The target is the acyl carrier protein of Fructilactobacillus fructivorans: MDREIVFKKVAEITSNRFKVPVDKVTDDLNFTNDLGADFIDMAGFIVELEDEFGDVFTSENTENISDVSDLVDVIIRDTDPKSKKHISKK

The starting binder is a nanobody: QVQLVESGGGLVQAGDSLRVSCAGSGFIFSDWTLGWFRQAPGKEREFVASIDPGGNIKYADSVRGRFTISRDNAESMMYLQMNSLKPEDTAVYYCAAQNVVTDSLGRAPISFYWGQGTQVTVSS

Folding the sequences together gives this model.
């Protein structure tokens, strides 16, 4: 799946869920620090992400996902077999 | 790898008490916010209770006064004591965990995980 397409969809979900302008959803956006998302907010967001993209949060991608860029990268890895080889962070 | 395993679910009668447990592994248990959610058939998963690393506790209004969340960091266990159970408490109960330790820029991650769930059925 193309990164721009995934980013756009993540940005739409983020904008809708947290009620922020979509142009404020940048690669560097941190959901807790920038949007004030709490535990409950994150639970709802994760459910919506899994409804859209499938079960993307596995033990193998449990690395710290801090911002939108990290999230998009995890989704691309899970939905693109060719890119799974590049997800091993060091 | 992060694992959350619920246990203690079962079939009980209205007015009974039941305690469900969550065992966590693969993460620094004391650093994470923990909680319980539940999902009845055909409904959205809903928040029940949470407890953060500082010991701050939140409850859904529907369970306040009846349910008690606790954590045992030494044993990597979280508990939900459910008293005065009602048929509307029937659901699959999920434990959840979120990494709240900030990175070098002071940003909290969005790492959020669910267990497999344990069924609680309350008959009238």
């Amino acid at each position: 799946m193309d990164r721009e397409i995934v980013f756009k969809k993540v940005a739409e979900i983020t904008s809708n869920r947290f009620k922020v302008p979509v142009d404020k959803v940048t690669d560097d956006l941190n959901f807790t620090n920038d949007l004030g998302a709490d535990f409950i907010d994150m639970a709802g967001f994760i459910v919506e992400l899994e409804d859209e993209f499938g079960d993307v949060f596995t033990s193998e991608n449990t690395e710290n996902i801090s911002d939108v860029s990290d999230l998009v990268d995890v989704i691309i890895r899970d939905t693109d077999p060719k890119s799974k080889k590049h997800i091993s962070k060091k | 790898q992060v694992q959350l395993v619920e246990s203690g679910g079962g079939l009980v009668q209205a007015g009974d008490s039941l305690r469900v447990s969550c065992a966590g592994s693969g993460f620094i248990f004391s650093d994470w916010t923990l909680g319980w959610f539940r999902q009845a058939p055909g409904k959205e998963r809903e928040f029940v209770a949470s407890i953060d690393p500082g010991g701050n506790i939140k409850y859904a209004d529907s369970v306040r006064g009846r349910f008690t969340i606790s954590r045992d960091n030494a044993e990597s266990m979280m508990y939900l004591q459910m008293n005065s159970l009602k048929p509307e408490d029937t659901a699959v109960y999920y434990c959840a965990a979120q990494n709240v330790v900030t990175d070098s820029l002071g940003r909290a991650p969005i790492s959020f995980y669910w267990g497999q769930g344990t069924q609680v059925t309350v008959s009238s």

Residues are numbered sequentially along each chain, not by an antibody scheme. All structures and binding effects here are predicted from computer-generated interfaces; none is measured.

The site has a hydrophobic helical face, formed by target Phe39, Ile40, Met42, Ala43, Ile46 and Val47. It is flanked by Asn30 to Asn33 and by a largely polar loop from Ser59 to Asp67. The nanobody covers the helix with framework residues and all three complementarity-determining regions (CDRs), while CDR3 also reaches the flanks. Every swap below is in the binder, and each mutant is compared with the parent sequence, the best design up to that point.

Predicted binding worsens with Asp103→Leu and Arg107→Glu, both in CDR3. Asp103 has no persistent contact, but Arg107 lies against target Asn33 and forms a salt bridge with target Asp67. The mutant has no reliable modelled pose. Glutamate would put like charges together, a plausible cause, although the two swaps cannot be separated.

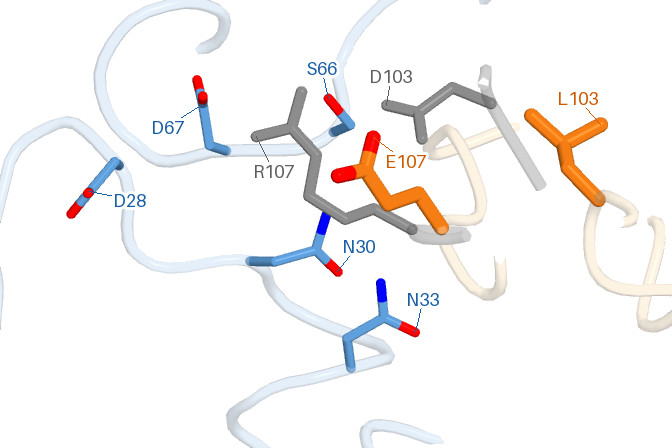
Arg107→Glu and Asp103→Leu near target Asn33, Ser66 and Asp67, with old side chains in gray, new ones in orange and target residues in blue. These views use one predicted model apiece and draw its polar contacts as dashes; some don't hold up in repeat predictions, and the text doesn't count them.

Introducing Arg107→Tyr, Ile110→Tyr and Ser111→Thr sharply lowers predicted affinity. In the parent, Ile110 nestles against target Phe31, Met42 and Ile65 and shares a backbone hydrogen bond with Ile65, while Ser111 only grazes the polar loop. This mutant cannot be placed with confidence either. A large polar ring may fit poorly where isoleucine sits, and the salt bridge from 107 is no longer possible.

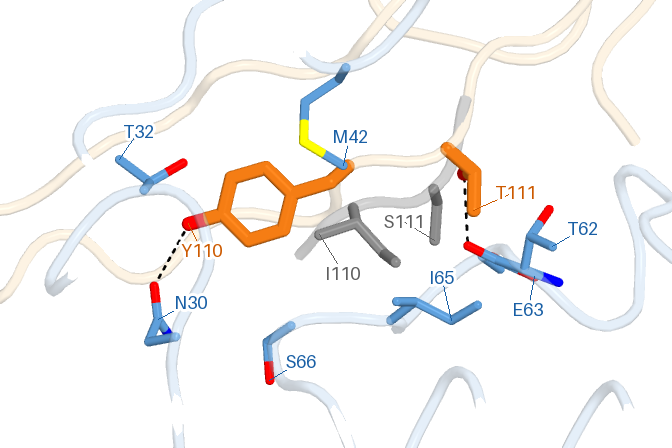
Ile110→Tyr and Ser111→Thr near target Met42, Thr62, Glu63 and Ile65.

Made together in the parent sequence, Arg107→Gln, Ser111→Thr and Phe112→Tyr severely impair modelled binding. Phe112 normally rests on target Phe39, Ala43 and Ile46, none of which has a side chain that can hydrogen-bond to a hydroxyl. Burying that group could be costly, as could removing the charge at 107, but the pose is too uncertain to tell.

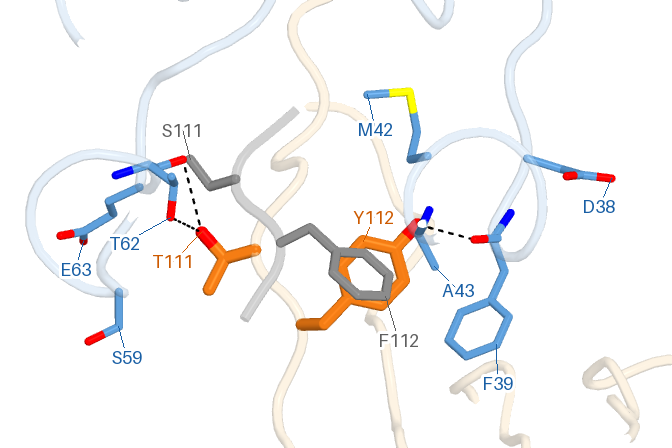
Phe112→Tyr and Ser111→Thr near target Phe39, Met42, Ala43 and Glu63.

The combination of Gly35→Ser, Arg107→Tyr and Tyr113→Ala is predicted to weaken binding greatly. Gly35, in CDR1, lies at the margin of target Phe39, and Tyr113, in CDR3, brushes target Thr58 and Thr62. No dependable pose emerges. Each mutant so far removes Arg107, but always alongside other swaps, so its importance remains unproven. The starting sequence is still the parent.

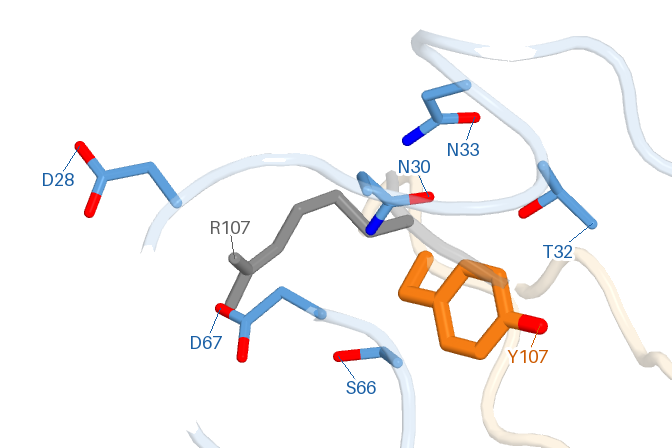
Arg107→Tyr near target Asn30, Asn33, Ser66 and Asp67.

Predicted binding improves greatly with Pro109→Val. The CDR3 proline only skims target Asn64, Ile65 and Ser66, whereas valine settles against Asn64. Its neighbors respond too: binder Ile110 and Ser111 each gain a hydrogen bond to the backbone of Asn64, and Tyr113 meets target Glu63, although Ile110 loses its packing against Ile65. Proline restricts the backbone, so its removal probably lets this stretch align with the target loop. This mutant becomes the parent.

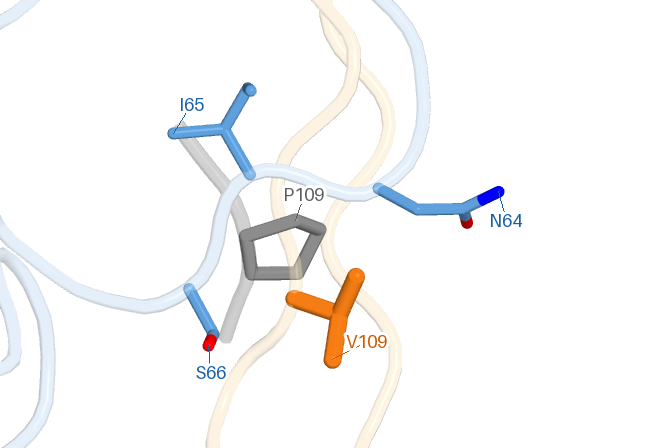
Pro109→Val beside target Asn64, Ile65 and Ser66.

Introducing Leu34→Trp keeps predicted affinity about the same. Both residues make only glancing contact with target Phe39. This CDR1 position typically points into the nanobody core, which would explain why a larger side chain adds nothing to the interface. The swap is not kept.

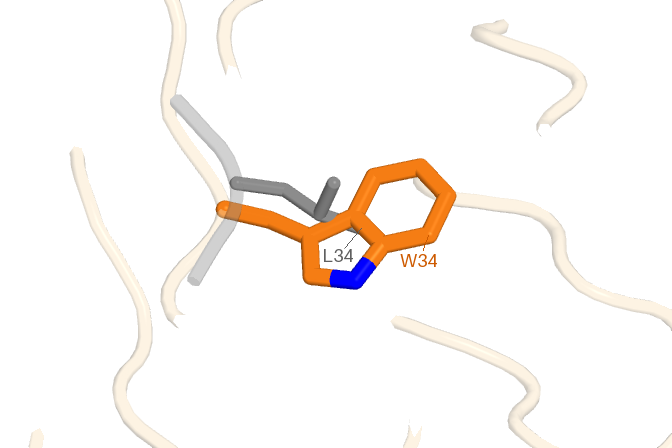
Leu34→Trp, with no target residue close enough to be drawn.

In the parent sequence, Ser111→Pro with Phe112→Tyr badly impairs predicted binding. Ser111 now contacts target Glu63 and hydrogen-bonds to the backbone of Asn64. Proline has neither a hydroxyl nor a backbone NH to donate, and tyrosine again brings a polar group to the hydrophobic face. Either could be responsible, and the mutant lacks a trustworthy pose that might distinguish them.

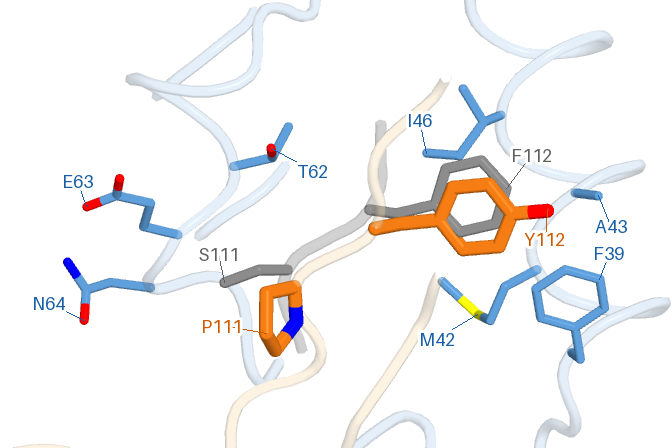
Ser111→Pro and Phe112→Tyr near target Phe39, Ile46, Glu63 and Asn64.

The CDR3 pair Ala97→Tyr and Arg107→Ile is predicted to weaken binding. Position 97 stays at the fringe of target Phe39. Arg107 makes no steady salt bridge in this parent and merely brushes target Asn30 and Asn33; isoleucine does likewise and also skims Ser66. These contacts do not explain the decline.

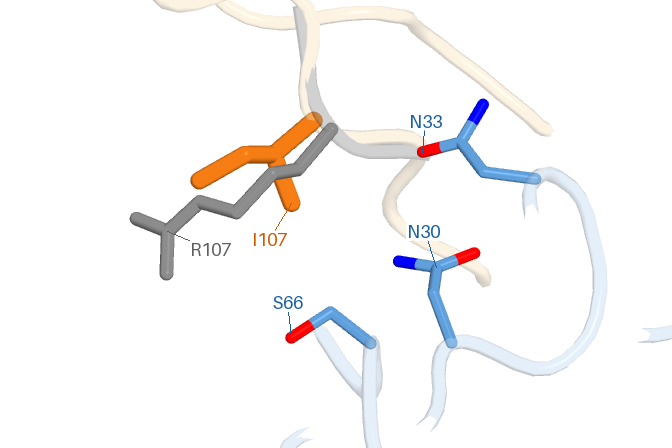
Arg107→Ile near target Asn30, Asn33 and Ser66.

Modelled binding holds with Phe112→Leu. Leucine keeps the contacts with target Phe39 and Ala43, trades Ile46 for Met42, and hydrogen-bonds through its backbone to target Thr62. The position therefore seems to need hydrophobic bulk more than an aromatic ring. With no clear gain, the parent retains phenylalanine.

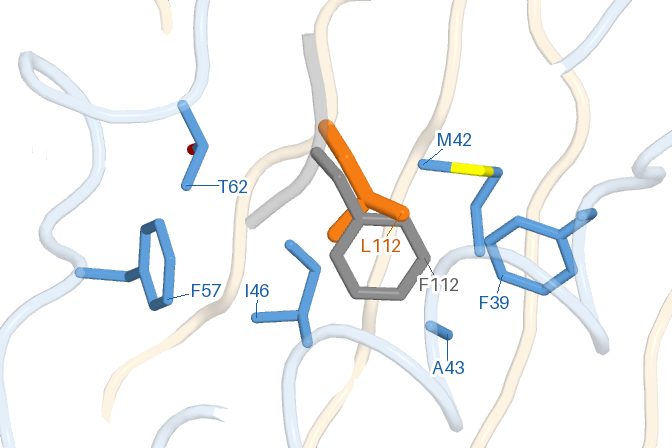
Phe112→Leu among target Phe39, Met42, Ala43, Ile46 and Thr62.

Introducing Ala108→Gln and Tyr113→Thr lowers predicted affinity. Glutamine preserves the backbone hydrogen bonds to target Asn30 and Asn33 and the contact with Thr32, and adds packing on Asn33. Threonine gives up the tyrosine's contacts with Glu63 and instead bonds to the target backbone from Phe57 to Ser59. Although new contacts appear elsewhere, binder Ile110 and Ser111 lose their bonds to the backbone of Asn64. The pair appears to disturb the alignment gained with Val109, and neither swap is kept.

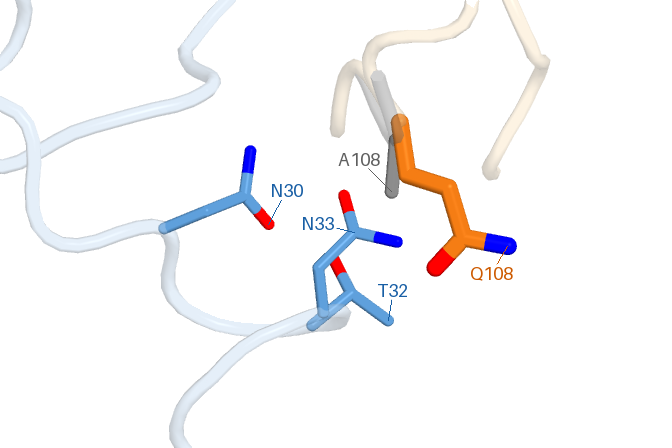
Ala108→Gln beside target Asn30, Thr32 and Asn33.

Placed in the parent sequence, Thr33→Val does not appreciably alter predicted binding. The two side chains have nearly the same shape, and both lean on target Phe39 from CDR1. The threonine hydroxyl seems to matter little, and the parent is unchanged.

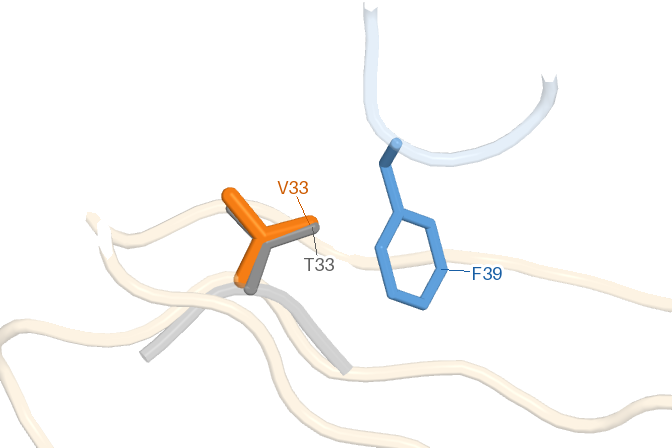
Thr33→Val beside target Phe39.

Gly35→Asp is predicted to weaken binding severely. Glycine is only marginally in contact with target Phe39, and aspartate makes no lasting contact at all. Yet binder Phe37, Ala96 and Phe112 all lose their packing on that ring, while Gln98 gains a hydrogen bond to the backbone of Phe39. Glycine probably leaves room for the ring, and a charged side chain spoils the pocket. A residue with few contacts can thus matter for the space it leaves open.

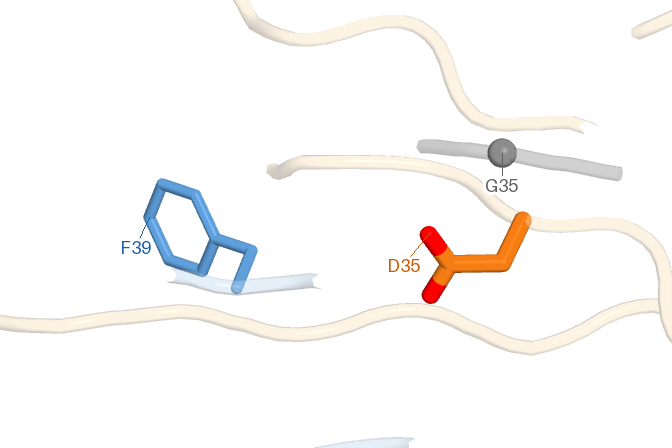
Gly35→Asp near target Phe39.

Predicted binding improves with Ser50→His and Val109→Tyr. In CDR2, serine contacts only target Phe39, whereas histidine also reaches Ile40. Tyrosine extends the contact at 109 from target Asn64 to Ser66. Binder Gly106, Arg107 and Tyr113 gain hydrogen bonds to target Asn33, Ser66 and Ser59, respectively, though Tyr113 stops packing against Glu63. Both larger side chains cover more of the target, so either may contribute. Both pass into the new parent.

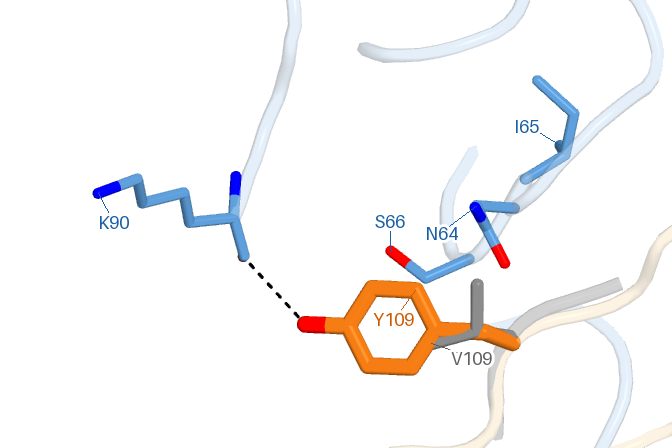
Val109→Tyr beside target Asn64, Ile65 and Ser66.

Introducing Gly106→Ser, Ile110→Gln and Phe112→Trp greatly lowers predicted affinity. In the parent, Gly106 bonds through its backbone to target Asn33, Ile110 lies against Met42, and Phe112 covers the helix. The mutant's placement is uncertain. Glutamine makes a hydrophobic contact polar, and tryptophan may be too large for its space, but neither explanation is tested alone.

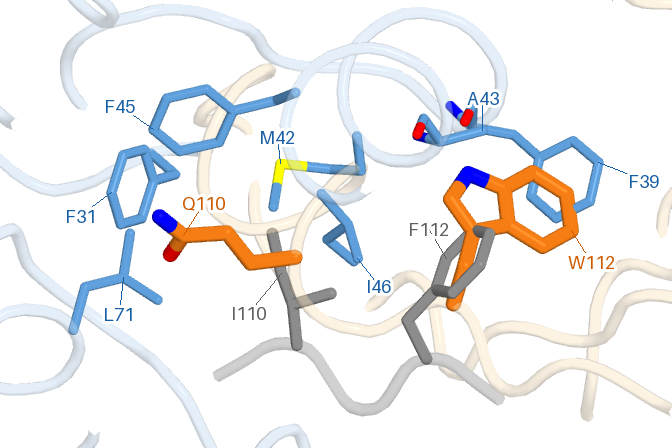
Phe112→Trp and Ile110→Gln, overlaid on the earlier design's pose, near target Phe31, Phe39, Met42 and Ile46.

Added to the parent sequence, Gly35→Arg, Ala108→Arg and Ile110→His strongly impair modelled binding, and no pose is well supported. Arginine at 35 would bring bulk and charge next to target Phe39, echoing the aspartate swap. Arginine at 108 may crowd target Thr32, and histidine offers Met42 a more polar partner than isoleucine does. Any of these could contribute.

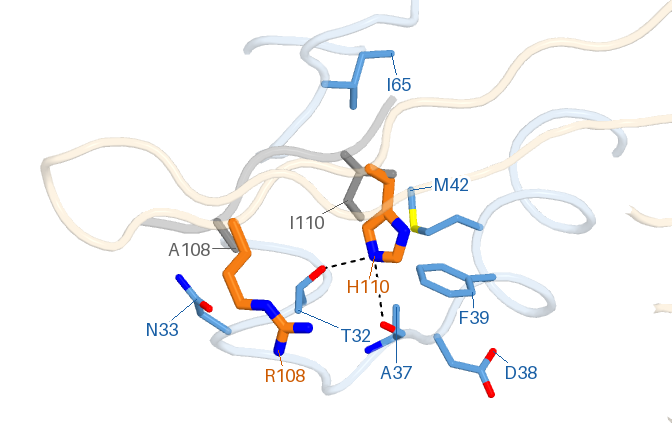
Ile110→His and Ala108→Arg near target Thr32, Asn33, Phe39 and Met42.

Together, Trp32→Phe, Gly106→Asn and Tyr113→Phe are predicted to strengthen binding. Position 32, in CDR1, has no persistent contact before or after, and Asn106 keeps the backbone hydrogen bond to target Asn33. Phenylalanine at 113 gives up hydrogen bonds to target Ser59 and Glu63 but lies against both, while binder Val2 gains packing and a backbone hydrogen bond with Ser59. A closer fit at this edge may outweigh the lost hydroxyl, though no single swap can be credited. All three are kept.

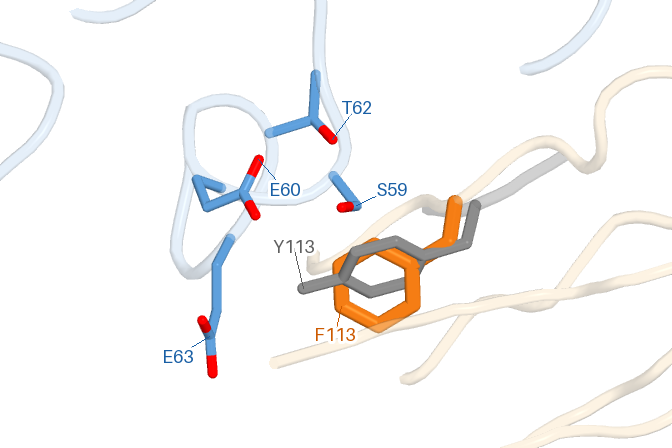
Tyr113→Phe near target Ser59, Glu60, Thr62 and Glu63.

This mutant is the best design overall. It differs from the start by Trp32→Phe, Ser50→His, Gly106→Asn, Pro109→Tyr (by way of valine) and Tyr113→Phe. It is predicted to bind far better, and its interface is modelled with confidence.

Its sequence is: QVQLVESGGGLVQAGDSLRVSCAGSGFIFSDFTLGWFRQAPGKEREFVAHIDPGGNIKYADSVRGRFTISRDNAESMMYLQMNSLKPEDTAVYYCAAQNVVTDSLNRAYISFFWGQGTQVTVSS

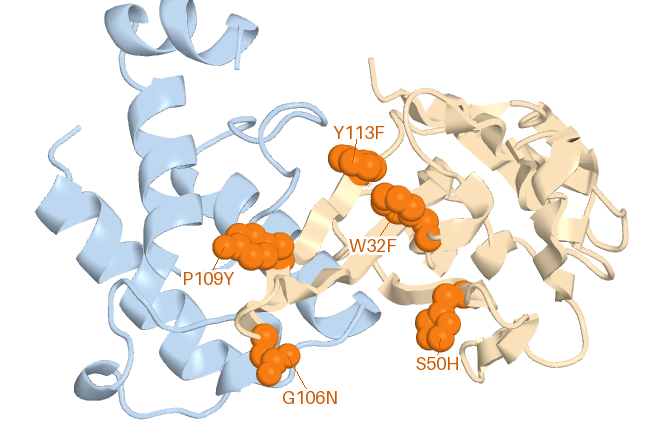
The whole final complex, with the target in pale blue, the binder in pale orange and the side chains that differ from the start as orange spheres.

Against this target, the predictions favor a roomy, uncharged pocket around Phe39. Binder Thr33, Phe37, His50, Ala96, Gln98 and Phe112 line it, with Gly35 apparently leaving space, while framework Phe47 and Trp114 cover more of the helix. Position 33 accepts threonine or valine, and 112 accepts phenylalanine or leucine. Isoleucine remains the preferred partner for target Met42 at 110.

Along the flanks, the predictions favor a CDR3 that can hydrogen-bond to the target backbone. Valine or tyrosine in place of proline at 109 accompanies the bonds from Ile110 and Ser111 to target Asn64. The best design also keeps a small residue at 108 beside target Thr32, arginine at 107 facing Ser66 and Asp67, and an aromatic ring at 113 against Ser59 and Glu63.

The clearest things to avoid are aspartate at 35 and proline at 109, each judged by a single swap. Other side chains at 35, polar ones at 110, tyrosine or tryptophan at 112, proline at 111 and replacements for Arg107 are also disfavored by the predictions, but with less certainty, because they appear only in combinations.